# Redesigning a nanobody against a RelE/ParE toxin

The target is a type II toxin-antitoxin system RelE/ParE family toxin from Alphaproteobacteria.

Target sequence: MKVRFSRQARADLAEITAVISRDNPRRAETYTDELEAACTGLSDTPEAFQVFRRRNGQEIRRRPYGNYVILYRINGRHVDILRIIHGARNYQRLFPPPA

Starting nanobody sequence: QVQLVESGGGPVEAGGSLRLSCAASGRTSSIKAMAWFRQAPGKEREFLSVLYLTLGDTSIADSVKGRFTMSRDPAKITVYLQMNGLKPEDTAVYYCAASERLLLVFPTLPRRYDDWGQGTQVTVSS

Modelled complex:
């Protein structure tokens, strides 16, 4: 099973890294490595984490990691990393239930 | 451990082309990214390109964009660097590097790569 990063998830990683780098550049590197590993590790256990939302025949799942949440879906033989968002944000609004 | 062996270097005339190969052996199942760097005499190692093995895409440095292309063999852990339109300033030792980390954000830093090849000399005559 392969892991894919959406364009927005890659942008999310870069933003997180930039924020941490302002105070601790070395920790920004190590923390980014940890987040990436948490994302790619989903290929081994893609169904291990709770379904957060169901919409349009898709299940969006969430994996907590530290202060962040990894939002992903299983798409055939792929795990798609959709977003990586600070847990204090109201990310539920990004994936509203069907109208 | 991972062993990396570069090949395909040598002398070439300006405007010419070369294709470098890097074959990985050993514990290759843990490799997530492979990259090409080069080092000219008296200079620091310069990032050229990275290929994300688990994602399948590449990133390439602006300085060589349009001339250099990175690719892989789909059946084995071997990556290639196709170099076209070679110039004397491309003369350097070219290194292959591998990482067990994906390196999506910081692929250009040599210290981020765990394993390195011995390098292959490319010499471009004018």

All structures and binding effects here are computed rather than measured, so they may be mistaken.

## Round 1: F106R

The binder's F106, in the CDR3 loop, rests against target T17 and E29. What does F106R do to binding?

It enhances predicted binding and enters the baseline. Arginine keeps both contacts, adding a hydrogen bond to target S21 and a salt bridge to E29. Nearby, binder L104 reaches target L13, and binder V105 gains a backbone hydrogen bond to target E36. The polar patch around position 106 may be a poor home for an oily ring.

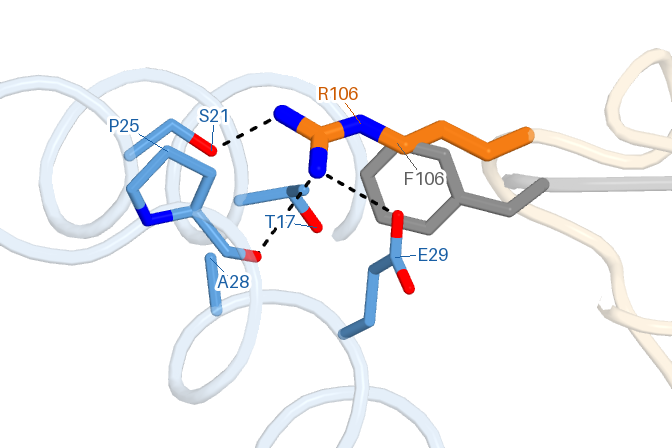
F106R beside target T17, S21 and E29, with the old side chain gray, the new one orange and target residues blue. Only one of the repeated predictions is pictured each time, with dashes for its possible hydrogen bonds; the discussion ignores those that don't recur across predictions.

## Round 2: D57G and L109I

In the binder, D57 of CDR2 forms a salt bridge with target R10, while L109 of CDR3 grazes target E29. Is D57G with L109I bad news for binding?

Yes, predicted binding falls sharply. Isoleucine still only grazes E29, but glycine has no lasting contact, and binder R106 loses its bond to target S21. The missing charge pair is the likeliest cause, though the replacements are not separated here.

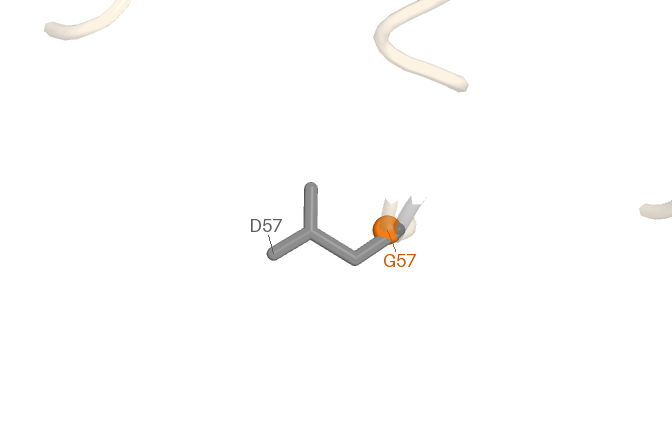
D57G, with the old binder laid onto the new pose.

## Round 3: L109F

Binder L109 sits at the fringe of the interface, just brushing target E29. What's the binding verdict on L109F?

Indifferent: no real change is predicted, and the baseline keeps leucine. The ring brushes E29 just as lightly, suggesting that extra bulk finds little to grip here.

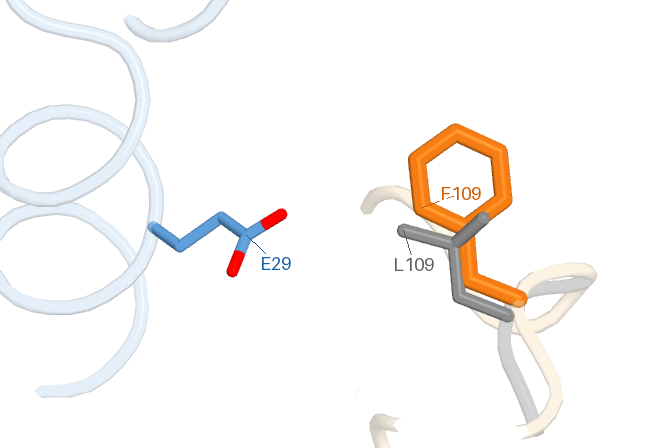
L109F beside target E29.

## Round 4: L103F

Binder L103, in CDR3, makes a backbone hydrogen bond to target E36. Would L103F hurt how the nanobody sticks?

Yes, it's predicted to hurt badly, and the variant cannot be placed reliably on the target. Phenylalanine has the same backbone, so that bond alone doesn't explain the result. Perhaps the ring disturbs the loop's shape.

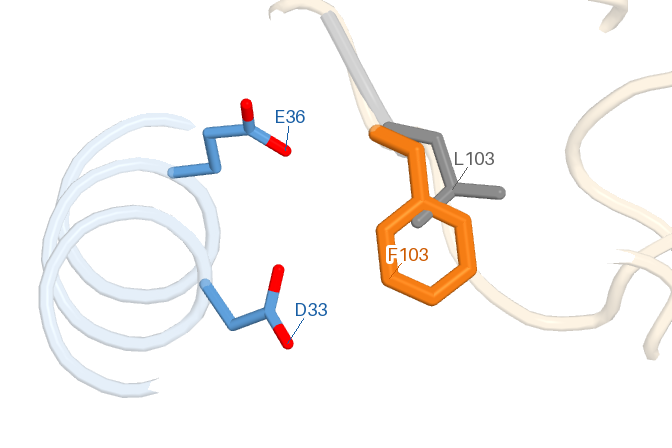
L103F beside target D33 and E36.

## Round 5: R112Y

Binder R112, in CDR3, lies against target E29 and forms salt bridges with both E29 and D33. Would skipping R112Y mean missing a better binder?

No, predicted binding declines. Tyrosine touches E29 and hydrogen bonds to it, but both salt bridges go, along with some contacts from binder residues 104 to 106. New packing by binder L55 and L102 does not compensate. This acidic patch probably prefers a positive partner.

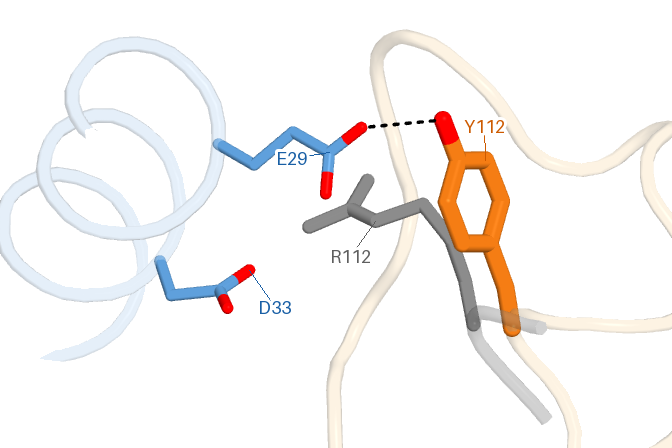
R112Y beside target E29 and D33.

## Round 6: T54L and V105K

Binder T54, in CDR2, skims target K2 and V3. Binder V105, in CDR3, nestles among target L13, T17 and T32, with a backbone bond to E36. What do T54L and V105K do to binding?

They severely impair predicted binding, leaving no dependable model of the complex. A long, charged lysine plausibly fits badly into valine's uncharged niche, although T54L may contribute.

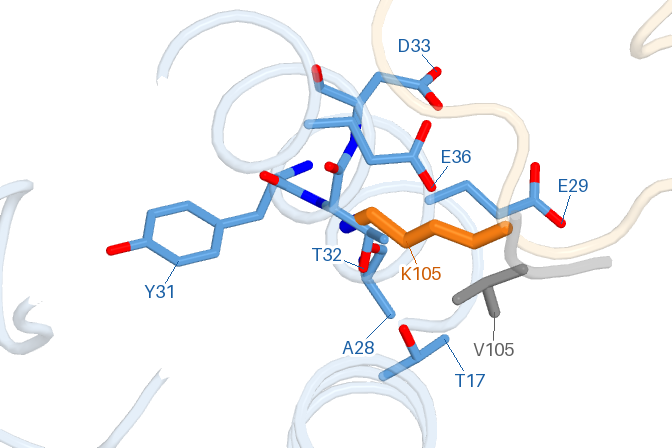
V105K laid onto the earlier design's pose, near target T17, T32 and E36.

## Round 7: P107R and R111H

In the binder's CDR3, P107 has no lasting target contact. Binder R111 forms a salt bridge with target E29 but also presses against the positive target R26. Is P107R with R111H bad news for binding?

No, the prediction is good news, and both join the baseline. R107 makes no stable contact, while H111 hydrogen bonds to E29 and no longer leans on R26. Relief of charge repulsion may explain the gain, even as binder V105 loses its backbone bond, but neither replacement can claim sole credit.

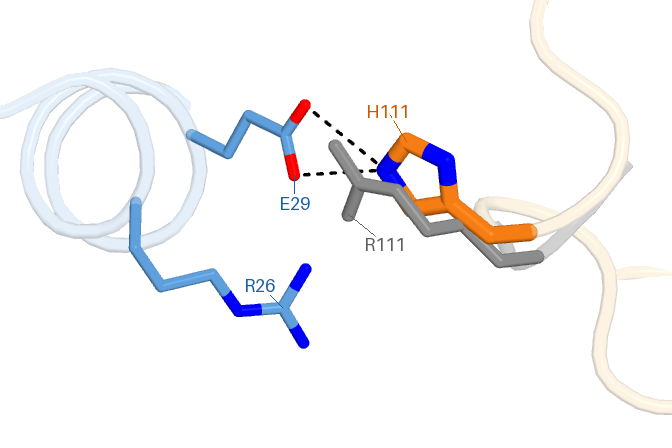
R111H beside target R26 and E29.

## Round 8: L55F and G56A

In the binder's CDR2, L55 sits against target F5 and G56 lightly touches target K2. What's the verdict on L55F with G56A?

Unfavorable: much weaker binding is expected. The new ring lies against target R10 instead of F5, and alanine loses the touch on K2. This turn may have little room for larger side chains.

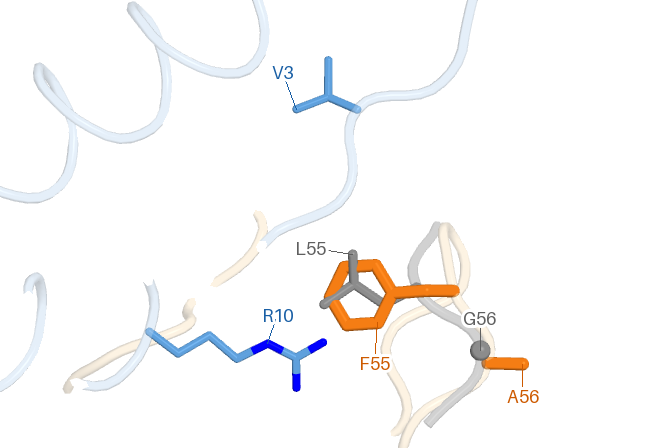
L55F and G56A near target V3 and R10, with the old binder laid onto the new pose.

## Round 9: T54S

Binder T54 now makes only glancing contact with target K2. Would T54S hurt binding?

No, it likely has no real effect, and threonine stays. Serine keeps the hydroxyl and the same faint contact, so the missing methyl group seems to matter little.

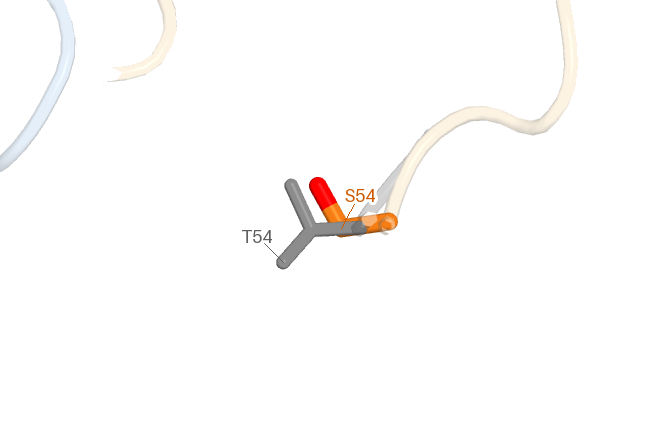
T54S in the binder.

## Round 10: D57P and R101N

Binder D57 pairs with target R10, while binder R101, in CDR3, rests on target D33 and forms a salt bridge with it. Would passing over D57P with R101N mean missing a better binder?

No, predicted binding drops steeply, and no convincing bound arrangement emerges. Both replacements remove a charge that complemented the target, and proline also constrains the backbone. Either could be responsible.

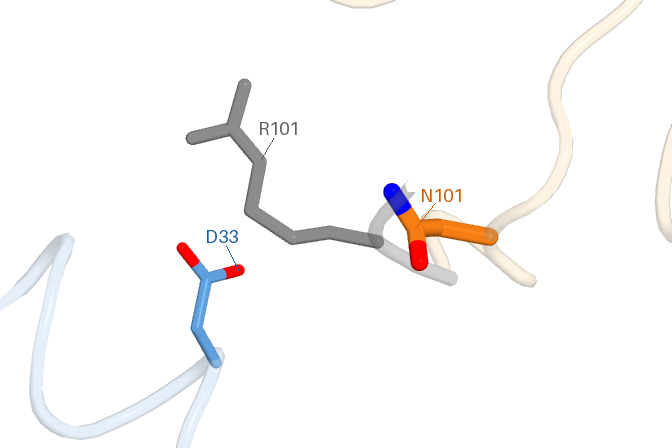
R101N beside target D33.

## Round 11: L55F and L102I

Binder L55 and the CDR3 residue L102 both lean on target F5, with L102 also touching target E36. What do L55F and L102I do to binding?

They greatly weaken it in the prediction. F55 stays on F5 this time, but I102 leaves both its partners for target T40. Shape seems to matter as well as oiliness. Both variants carrying L55F fare poorly, though neither tests it alone.

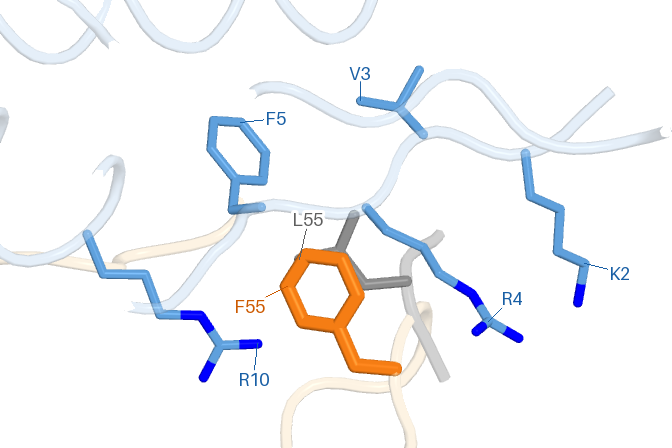
L55F near target V3, F5 and R10.

## Round 12: L104E

Binder L104, in CDR3, fits against target F5, L13 and E36, and makes a backbone bond to E36. Is L104E bad news for binding?

Yes, it is predicted to be very bad news, with no trustworthy placement on the target. Glutamate would bring a negative charge against two hydrophobic residues and another acid, a likely double penalty.

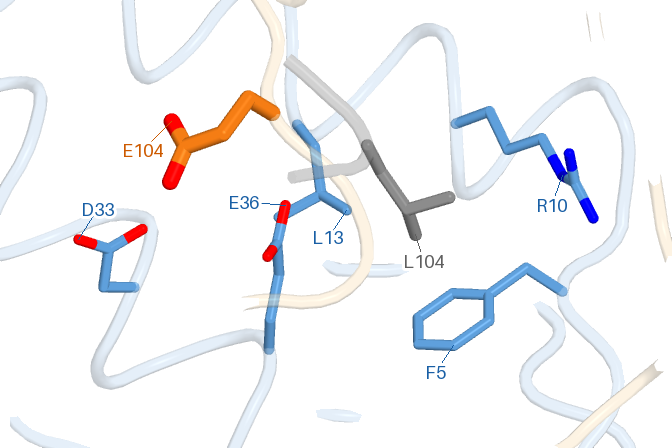
L104E laid onto the earlier design's pose, near target F5, L13 and E36.

## Round 13: D57S and S99A

Binder D57 holds its salt bridge to target R10, whereas binder S99, in CDR3, has no regular target partner. What's the verdict on D57S with S99A?

Unfavorable: weaker predicted binding. S57 hardly reaches R10, and A99 stays out of contact. Binder V105 regains its backbone bond to target E36, but that apparently cannot offset the lost charge pair.

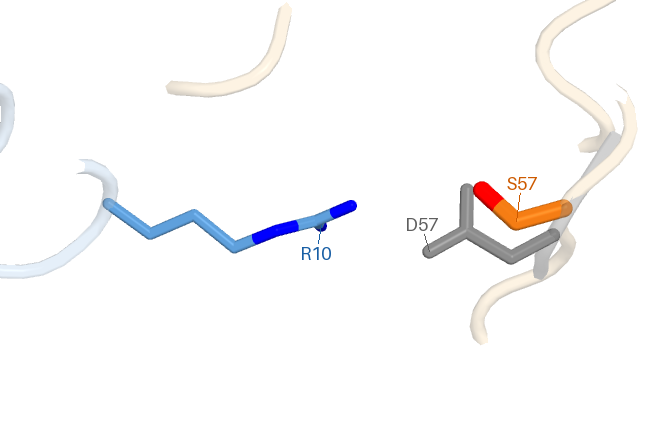
D57S beside target R10.

## Round 14: D57E and V105L

Binder D57 pairs with target R10, and binder V105 tucks among target L13, A14, T17 and T32. Would D57E with V105L hurt binding?

Yes, a large loss is predicted. Both new residues keep their predecessors' partners, yet binder L104 loses target L13 and binder R106 loses target T17. One extra carbon at either site may be enough to nudge CDR3 out of place.

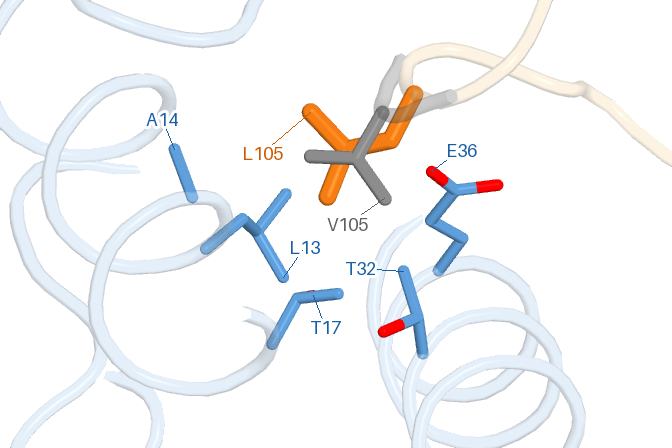
V105L among target L13, A14, T17 and T32.

## Round 15: G56A and R112N

Binder G56 skims target K2, while binder R112 lies on target E29 and forms a salt bridge with D33. Would leaving out G56A with R112N mean missing a better binder?

No, computed binding is far weaker. Neither new residue holds on to the target, and binder L102 slips off target F5. Binder R106 trades target T17 and S21 for a salt bridge with D33. As in round 5, losing the charge at 112 probably costs something, though G56A may add to it.

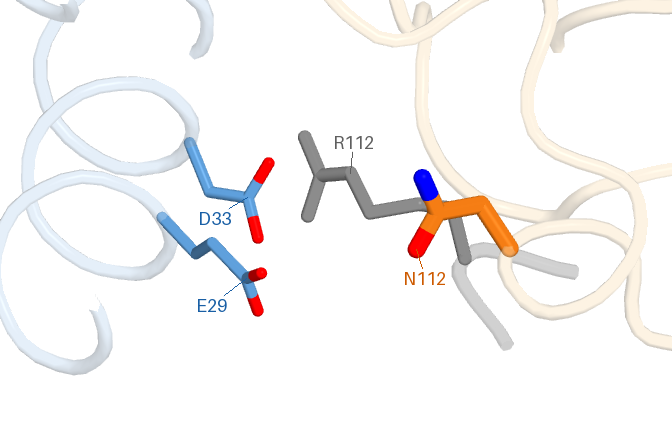
R112N beside target E29 and D33.

## Round 16: D57S

Binder D57, the salt bridge partner of target R10, now changes by itself. What does D57S do to binding?

It impairs predicted binding. Serine only brushes R10, and no other contacts shift. This is the cleanest evidence that the salt bridge helps, and it suggests D57S is enough to account for round 13.

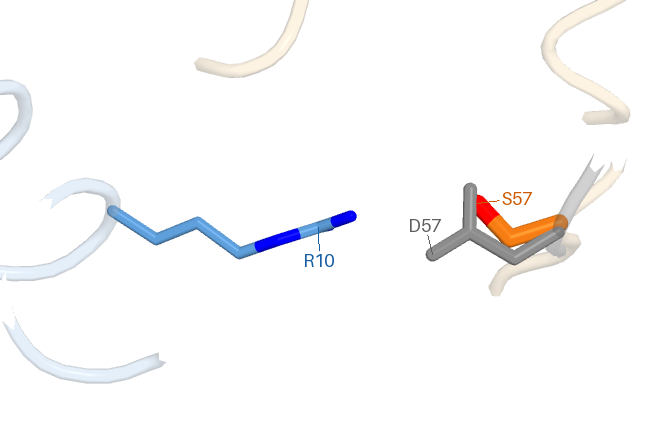
D57S with target R10.

## Round 17: V105T and H111R

Binder V105 contacts target L13, A14, T17 and T32, and binder H111 hydrogen bonds to target E29. Is V105T with H111R bad news for binding?

Yes, modelled binding is much worse. Threonine gains a hydrogen bond to T32 and a backbone bond to target E36, but loses A14. R111 restores the salt bridge to E29, while binder R101 stops packing against target D33. Burying a hydroxyl may cost more than its bond repays, and a charge at 111 may also be unwelcome.

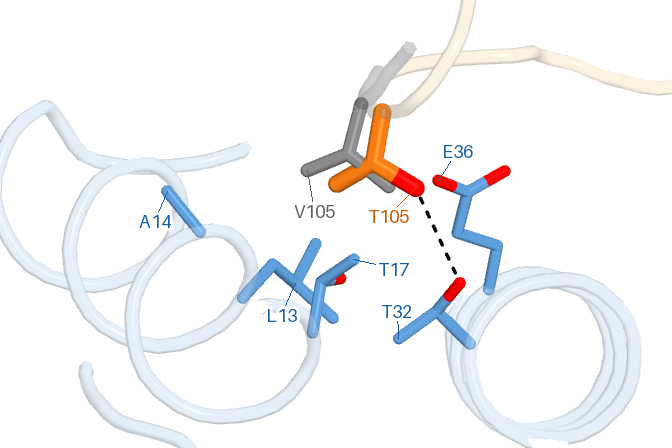
V105T among target L13, T17, T32 and E36.

## Round 18: H111K

Binder H111 offers target E29 a hydrogen bond from a mostly neutral ring. What's the verdict on H111K?

Unfavorable: binding is predicted to weaken, although lysine forms a salt bridge with E29. With target R26 nearby, a positive side chain probably meets repulsion as well as attraction. That reading also fits rounds 7 and 17.

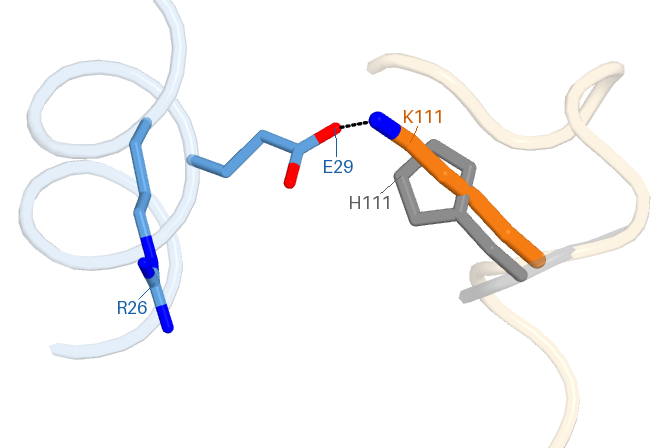
H111K beside target R26 and E29.

## Round 19: A33T and R106G

Binder A33, in CDR1, has no lasting target contact. Binder R106 rests on target T17 and E29, with a hydrogen bond to S21 and a salt bridge to E29. Would A33T with R106G hurt binding?

No, the pair is actually predicted to help, and both enter the baseline. Neither new residue contacts the target consistently, though binder V105 recovers its backbone bond to target E36. The contacts hardly explain the gain. Glycine might let the loop settle, or threonine might support it from within.

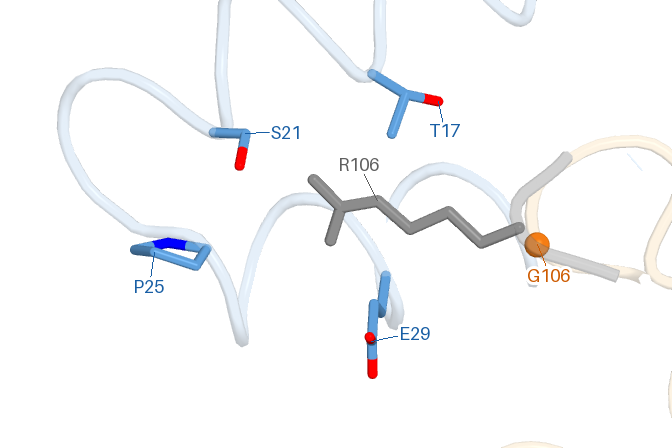
R106G near target T17, S21 and E29.

## The final design: A33T, F106G, P107R and R111H

The round 19 design is the best overall. Its predicted binding is far better than that of the starting nanobody, and its interface is modelled with moderate confidence.

Final sequence: QVQLVESGGGPVEAGGSLRLSCAASGRTSSIKTMAWFRQAPGKEREFLSVLYLTLGDTSIADSVKGRFTMSRDPAKITVYLQMNGLKPEDTAVYYCAASERLLLVGRTLPHRYDDWGQGTQVTVSS

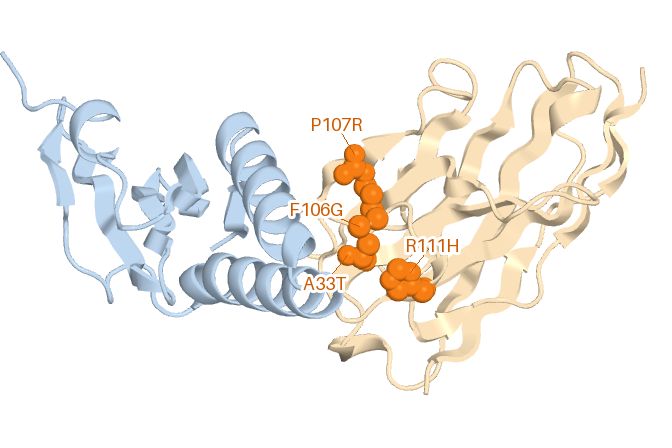
The final complex, with the target pale blue, the binder pale orange and side chains that differ from the start as orange spheres.

## What this target wants

The predictions favor a closely fitted aliphatic core. Binder L55, L102 and L104 gather around target F5, while binder V105 sits among target L13, T17 and T32. Binder residues 103 to 105 hold target E36 through backbone hydrogen bonds. Variants that bring rings, charges, polarity or altered shape to these positions all fare much worse, although only L103F and L104E are tested alone.

Around that core, the predictions favor aspartate at binder 57 facing target R10, and arginine at binder 112 facing target E29 and D33. Binder R101 also stays against target D33. At binder 111, histidine is preferred to a full positive charge, probably because target R26 is close.

Binder positions 54 and 109 tolerate the single replacements tried, and 106 needs no side chain, at least alongside A33T. Avoid judging a replacement by its new bonds alone: here, predicted binding can fall as a salt bridge appears and rise as one disappears.